# Designing a minibinder for a DjlA N-terminal domain protein

The target is a co-chaperone DjlA N-terminal domain-containing protein from Cyclobacteriaceae.

Target sequence: MADKTAYNNLKGLLEGISADGRISSNEFQALKSWCQTHQQLAEEKKVFGLFHKKILKIVSDGKVTSEEIGEMKQILNKYEYYFNLSVDLKADLHFLQGICYGIMADGDINKYELHMLKQWLSDNAPIRTTKPFDEIYGIIESVLEDGKIDDEEYKKLQTYFKEFIKLE

Starting binder: SPMSVEEMIEILMDILASGGKDPNARETLEELRSQVIAAIYRNPGEIEDLMELLVVIEIALRKLDQQ

Every structure and outcome here is a computed prediction, not a laboratory measurement.

## The binder's helices and the target's Lys46 and Tyr82

Each variant applies swaps to the template, the best binder so far. What do Glu6Ser and Arg62Pro do to the starting design?

Result: The variant ranks worse. Ser6 rests against target Leu50, but binder Glu10 loses its contact there. Arg62 only grazed target Asp123, so proline's harm may come from distorting helix 3.

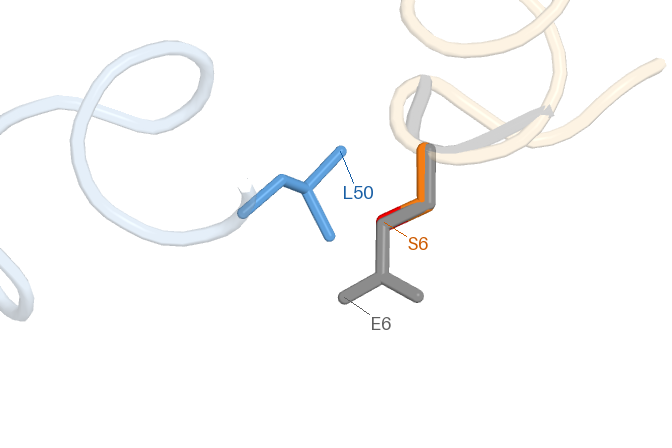
Glu6Ser beside target Leu50, with the old side chain gray, the new one orange and target residues blue. Here and below, any dashes link polar atoms that lie close in one sampled model; the text counts only contacts that most of the models share.

How does the binder fare with Leu16Tyr, Glu46Arg and Val56Met?

Result: Predicted affinity decreases sharply, and no reliable pose emerges. In the template, Leu16 touches target Tyr81, Val56 touches target Tyr82 and Leu85, and Glu46 forms a salt bridge with target Lys46. Charge repulsion or crowding could be responsible.

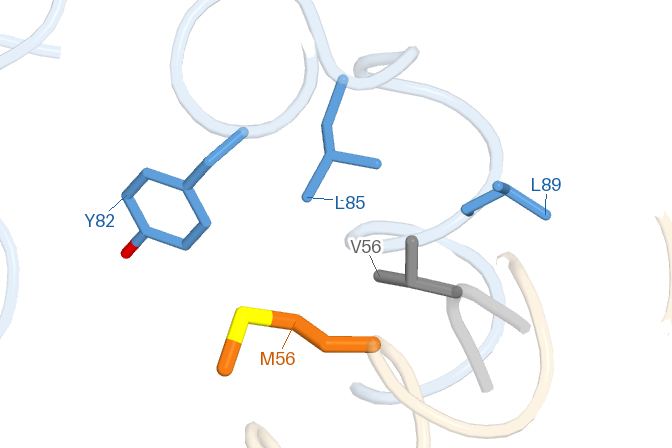
Val56Met with target Tyr82, Leu85 and Leu89.

What follows from Glu6Asp, Met13Ile and Ile37Asn?

Result: The variant is predicted to bind better and becomes the template. In a shifted pose, Asp6 pairs with target Lys46, while Ile13 keeps methionine's contacts with target Lys78, Tyr79 and Tyr82. Asn37, in helix 2, gives up only glancing contacts. The new salt bridge or the more compact residue 13 may help, but neither is tested alone.

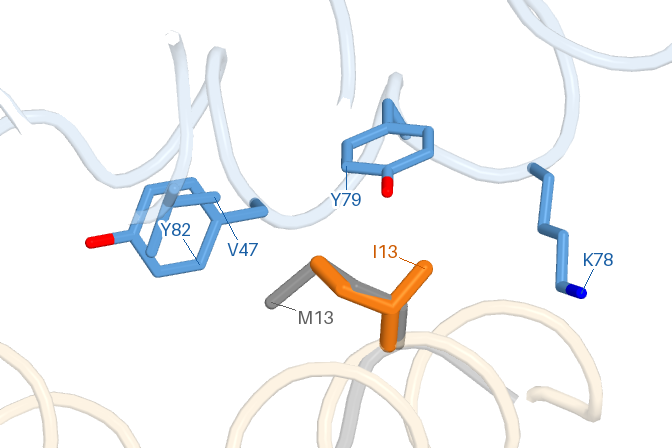
Met13Ile with target Val47, Lys78, Tyr79 and Tyr82.

What happens when helix 1 takes Glu10Asn and Leu16Gln?

Result: The predicted effect is strongly negative. The salt bridge from binder position 10 to target Lys54 becomes a hydrogen bond, and residue 16 moves from target Tyr82 to Tyr81 as the pose shifts. Losing both a charge pair and a nonpolar side chain against an aromatic ring plausibly explains the drop.

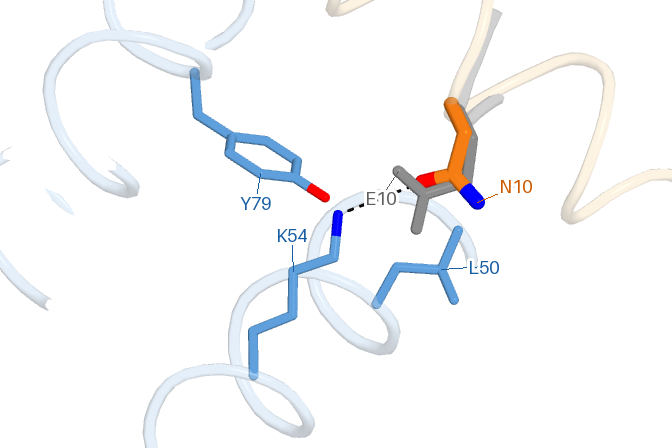
Glu10Asn with target Leu50, Lys54 and Tyr79.

How do Ile13Phe, Glu52Tyr, Val56Ile and Glu58Leu compare with the template?

Result: They rank far worse. Phe13 additionally reaches target Val47, and Leu58 lies against target Pro126, Ile127, Thr130 and Phe133. However, Tyr52 forfeits the salt bridge to target Lys45, and Ile56 loses valine's hold on target Tyr82 and Leu85. The binder shifts, and its added nonpolar contacts apparently cannot make up for those it displaces.

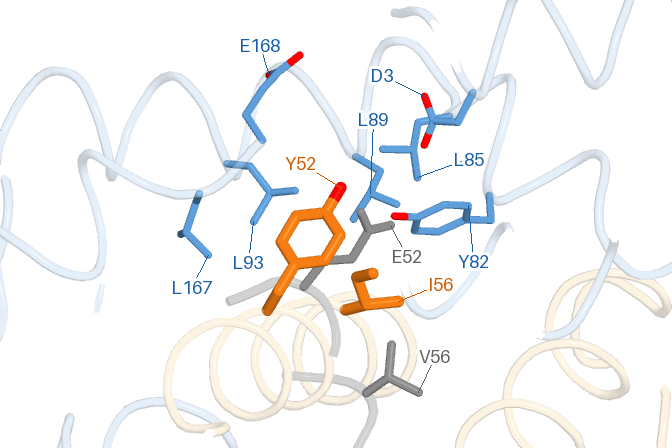
Glu52Tyr and Val56Ile with target Tyr82, Leu85, Leu89, Leu93 and Leu167.

## Helix 3 and the target's Lys45, Leu85 and Pro126

What is the effect of Pro44Ser with Glu52Arg?

Result: Predicted affinity decreases. Loop position 44 has no lasting target contact either way. Glu52 paired with target Lys45 and hydrogen-bonded to target Tyr82, whereas Arg52 puts a positive charge beside that lysine, making the reversal the likelier cause.

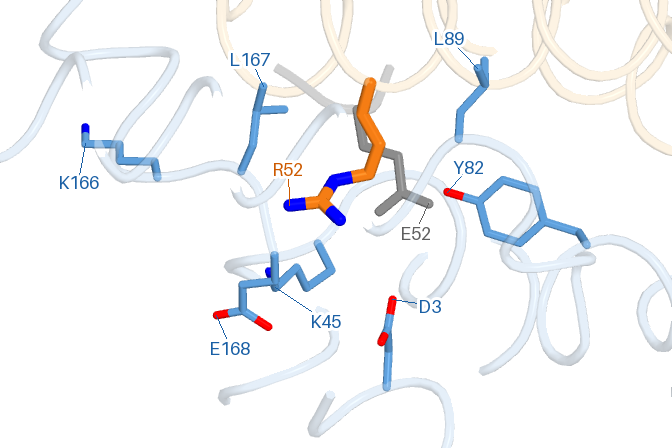
Glu52Arg with target Lys45, Tyr82 and Leu89.

How does helix 3 respond to Glu58Ile and Lys63Trp?

Result: The variant is predicted to bind worse. Ile58 gains contact with target Pro126 and Ile127, but Trp63 finds no stable partner where lysine brushed target Leu85. The pose shifts and binder Asp49 loses its hydrogen bond to the backbone of target Lys46, which may outweigh the gain.

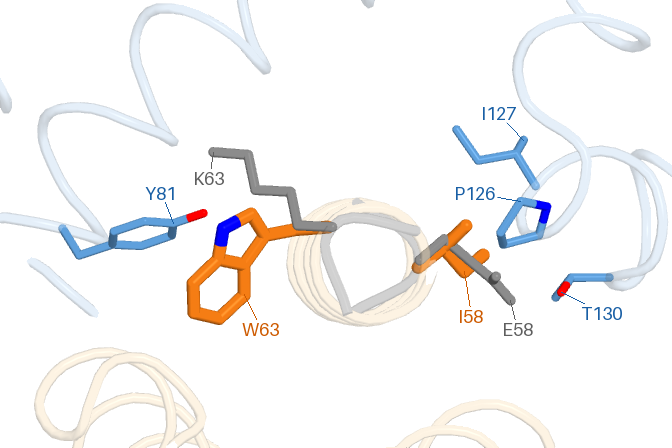
Glu58Ile and Lys63Trp with target Tyr81, Pro126, Ile127 and Thr130.

What about Ile59Lys and Arg62Asp in the same helix?

Result: Predicted affinity increases, and both swaps are carried forward. Ile59 only skimmed the target, while Lys59 lies along target Leu85 and hydrogen-bonds to its backbone, as suits a long chain with a polar tip. Position 62 has no persistent contact before or after. The shifted pose also brings binder Leu12, Ile47 and Met51 onto target Tyr82, Phe164 and Phe133, respectively, so the benefit may be distributed.

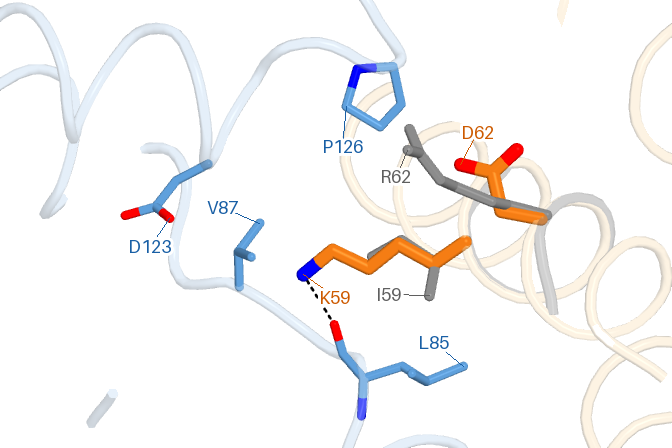
Ile59Lys and Arg62Asp with target Leu85, Val87, Asp123 and Pro126.

Where do Asp6Glu, Glu48Lys and Glu52Leu leave the design?

Result: It ranks worse. Both replaced glutamates formed salt bridges with target Lys45. Now Lys48 sits near the like charge of target Lys90, and Leu52 offers only nonpolar contact with target Val87 and Leu89. Glu6 loosens its contact with target Leu50, but leaving Lys45 without either partner seems the larger cost.

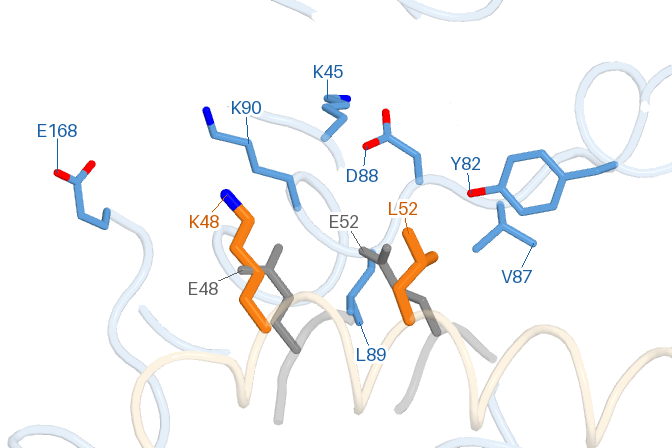
Glu52Leu and Glu48Lys with target Lys45, Val87, Leu89 and Lys90.

What comes of two aromatic swaps, Met51Phe and Leu54Tyr?

Result: The predicted effect is negative. Phe51 keeps target Phe133 and trades target Ile127 for Leu89, Pro132 and Phe164. Tyr54 loses leucine's contact with target Thr130, and binder Glu52 loses a hydrogen bond to the backbone of target Leu89. The rigid rings may fit less well than the aliphatic chains.

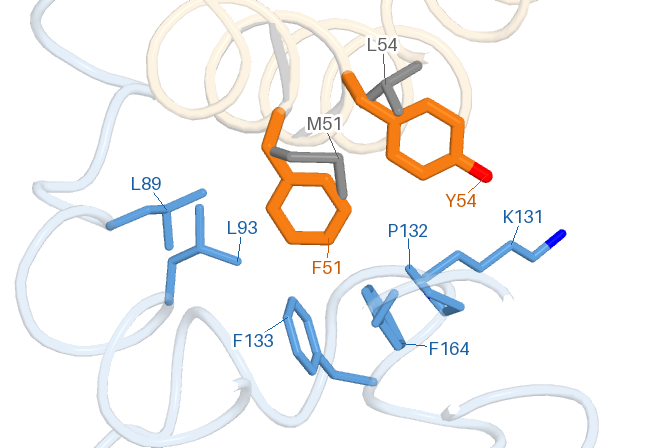
Met51Phe and Leu54Tyr with target Leu89, Pro132, Phe133 and Phe164.

How do Asp6Glu, Gly19Ile, Glu48Gly and Glu52Asp work together?

Result: The variant ranks better and is the new template. Glu6 pairs with target Lys46, and Ile19 reaches target Tyr81, which glycine did not. Gly48 surrenders its contacts, but Asp52 keeps the salt bridge to target Lys45, and neither position now crowds target Asp88 with negative charge. Added packing and reduced repulsion may both contribute. Asp6Glu also appeared in a worse variant, so it does not ensure a gain.

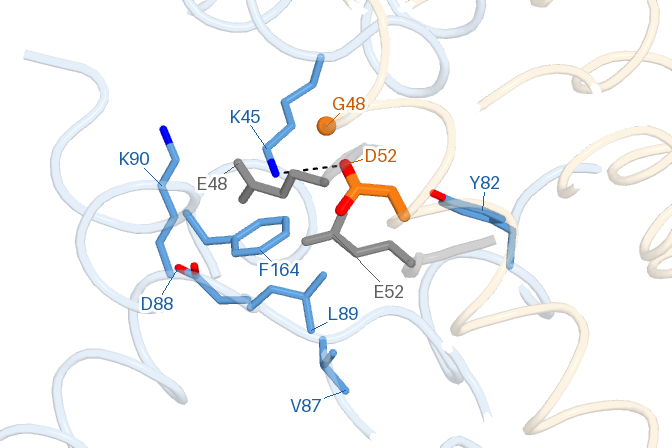
Glu52Asp and Glu48Gly with target Lys45, Asp88, Leu89 and Lys90.

## The target's surface from Lys78 to Leu85

What do Ile13Tyr and Lys59Glu do to this template?

Result: The variant is predicted to bind far worse, with no dependable pose to inspect. Tyrosine may be too large for Ile13's place against target Lys78, Tyr79 and Tyr82. Glutamate also cannot donate the hydrogen bond that Lys59 now makes to the backbone of target Asp123.

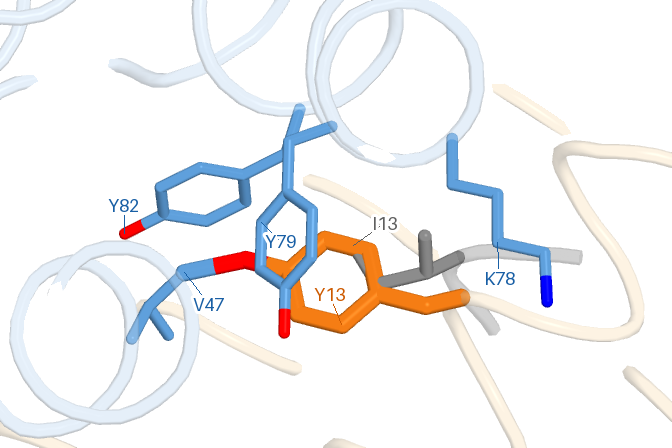
Ile13Tyr with target Val47, Lys78, Tyr79 and Tyr82.

What if helix 3 carries Asp52Arg, Leu53Ile, Val56Arg and Lys59Ala?

Result: Predicted affinity decreases greatly. Arg52 replaces attraction to target Lys45 with like-charge contact, while Ala59 still touches target Leu85 but loses the hydrogen bond. Arg56 bonds to the backbone of target Tyr82, and position 53 remains marginal. The pose shifts, taking binder Glu58 and Asp62 off target Ile127 and Pro126. The charge reversal is again a suspect.

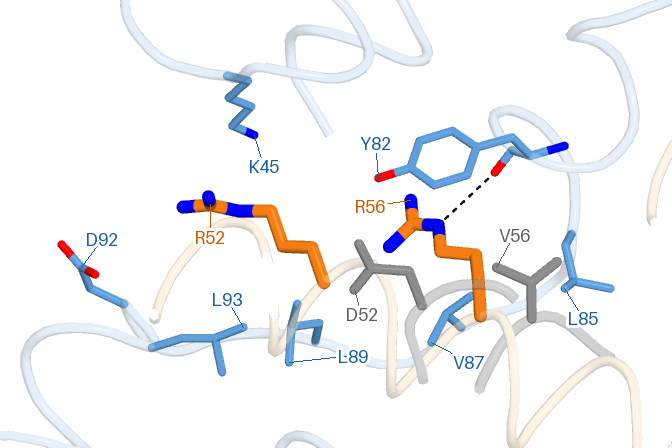
Val56Arg and Asp52Arg with target Lys45, Tyr82, Leu85 and Leu89.

How does Ile13Tyr fare alongside Glu6Ala?

Result: The variant ranks far worse, and its placement is uncertain. Alanine cannot keep Glu6's salt bridge to target Lys46. Two large declines now share Tyr13, which suggests, without proving, that the ring fits poorly among the target's tyrosines.

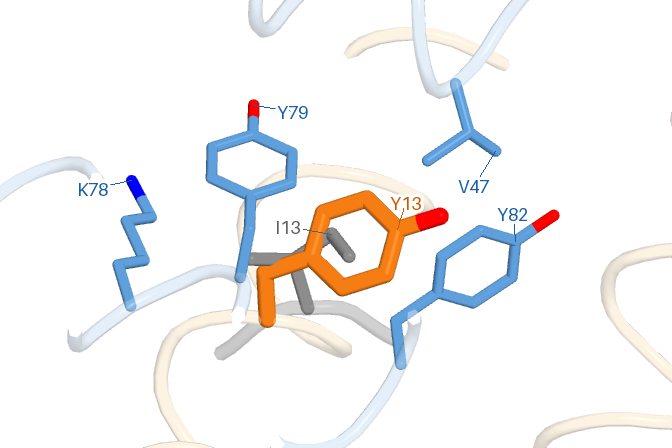
Ile13Tyr shown with target Val47, Lys78, Tyr79 and Tyr82.

What is predicted for Ile13Arg, Ile19Thr, Val56Tyr and Glu58Leu?

Result: The effect is strongly negative, and no trustworthy pose forms. Arg13 would bring positive charge near target Lys78, Thr19 offers target Tyr81 less nonpolar surface, and Tyr56 adds bulk against target Tyr82. Position 58 already touched target Ile127. Without new contacts to read, the cause stays unresolved.

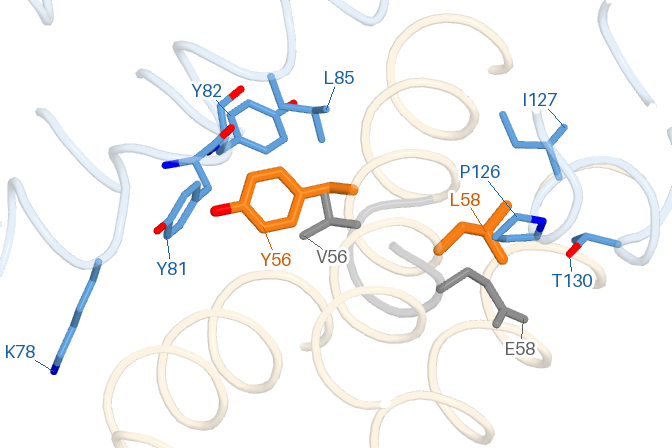
Val56Tyr and Glu58Leu with target Tyr82, Leu85, Pro126 and Ile127.

What do three tyrosines, from Asp52Tyr, Val56Tyr and Lys59Tyr, make of helix 3?

Result: The variant is predicted to bind much worse. In a shifted pose, Tyr52 leaves target Lys45 for Leu93 and Leu167, while Tyr56 and Tyr59 leave target Leu85 for Leu89. The backbone hydrogen bonds to target Lys46 and Asp123 disappear. The rings seem to push the helix out of position.

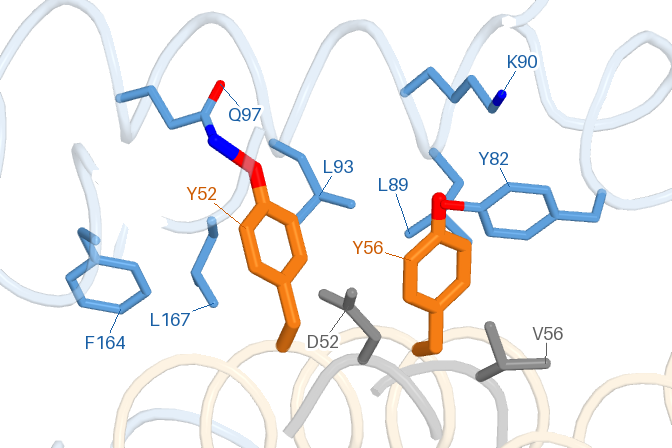
Val56Tyr and Asp52Tyr with target Tyr82, Leu89, Leu93 and Leu167.

## The whole interface

The best design keeps Met13Ile, Gly19Ile, Ile37Asn, Glu48Gly, Glu52Asp, Ile59Lys and Arg62Asp, with position 6 back at glutamate. It ranks far better than the start, and its interface is predicted with confidence.

Final binder: SPMSVEEMIEILIDILASIGKDPNARETLEELRSQVNAAIYRNPGEIGDLMDLLVVIEKALDKLDQQ

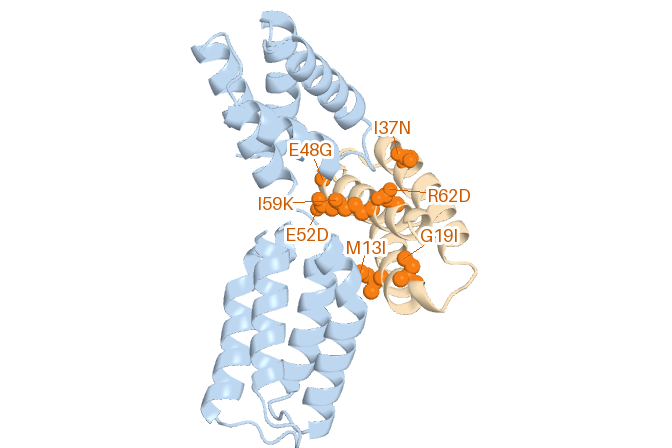
The final complex, with the target pale blue, the binder pale orange and side chains that differ from the start as orange spheres.

The predictions favor a binder with aliphatic side chains against the target's Tyr79, Tyr81, Tyr82 and Leu85, supplied by Leu12, Ile13, Leu16, Ile19 and a small Val56. Binder Met51 covers target Pro132, Phe133 and Phe164, and binder Lys59 combines packing with a backbone hydrogen bond.

Around this core, they favor acids facing the target's lysines: binder positions 6 and 46 for Lys46, 10 for Lys54, 14 for Lys78 and 52 for Lys45. They disfavor aromatic or positive residues at binder position 13, anything larger than valine at 56, and loss of the acid at 52. Because swaps always come in groups, these preferences are inferred from patterns across variants.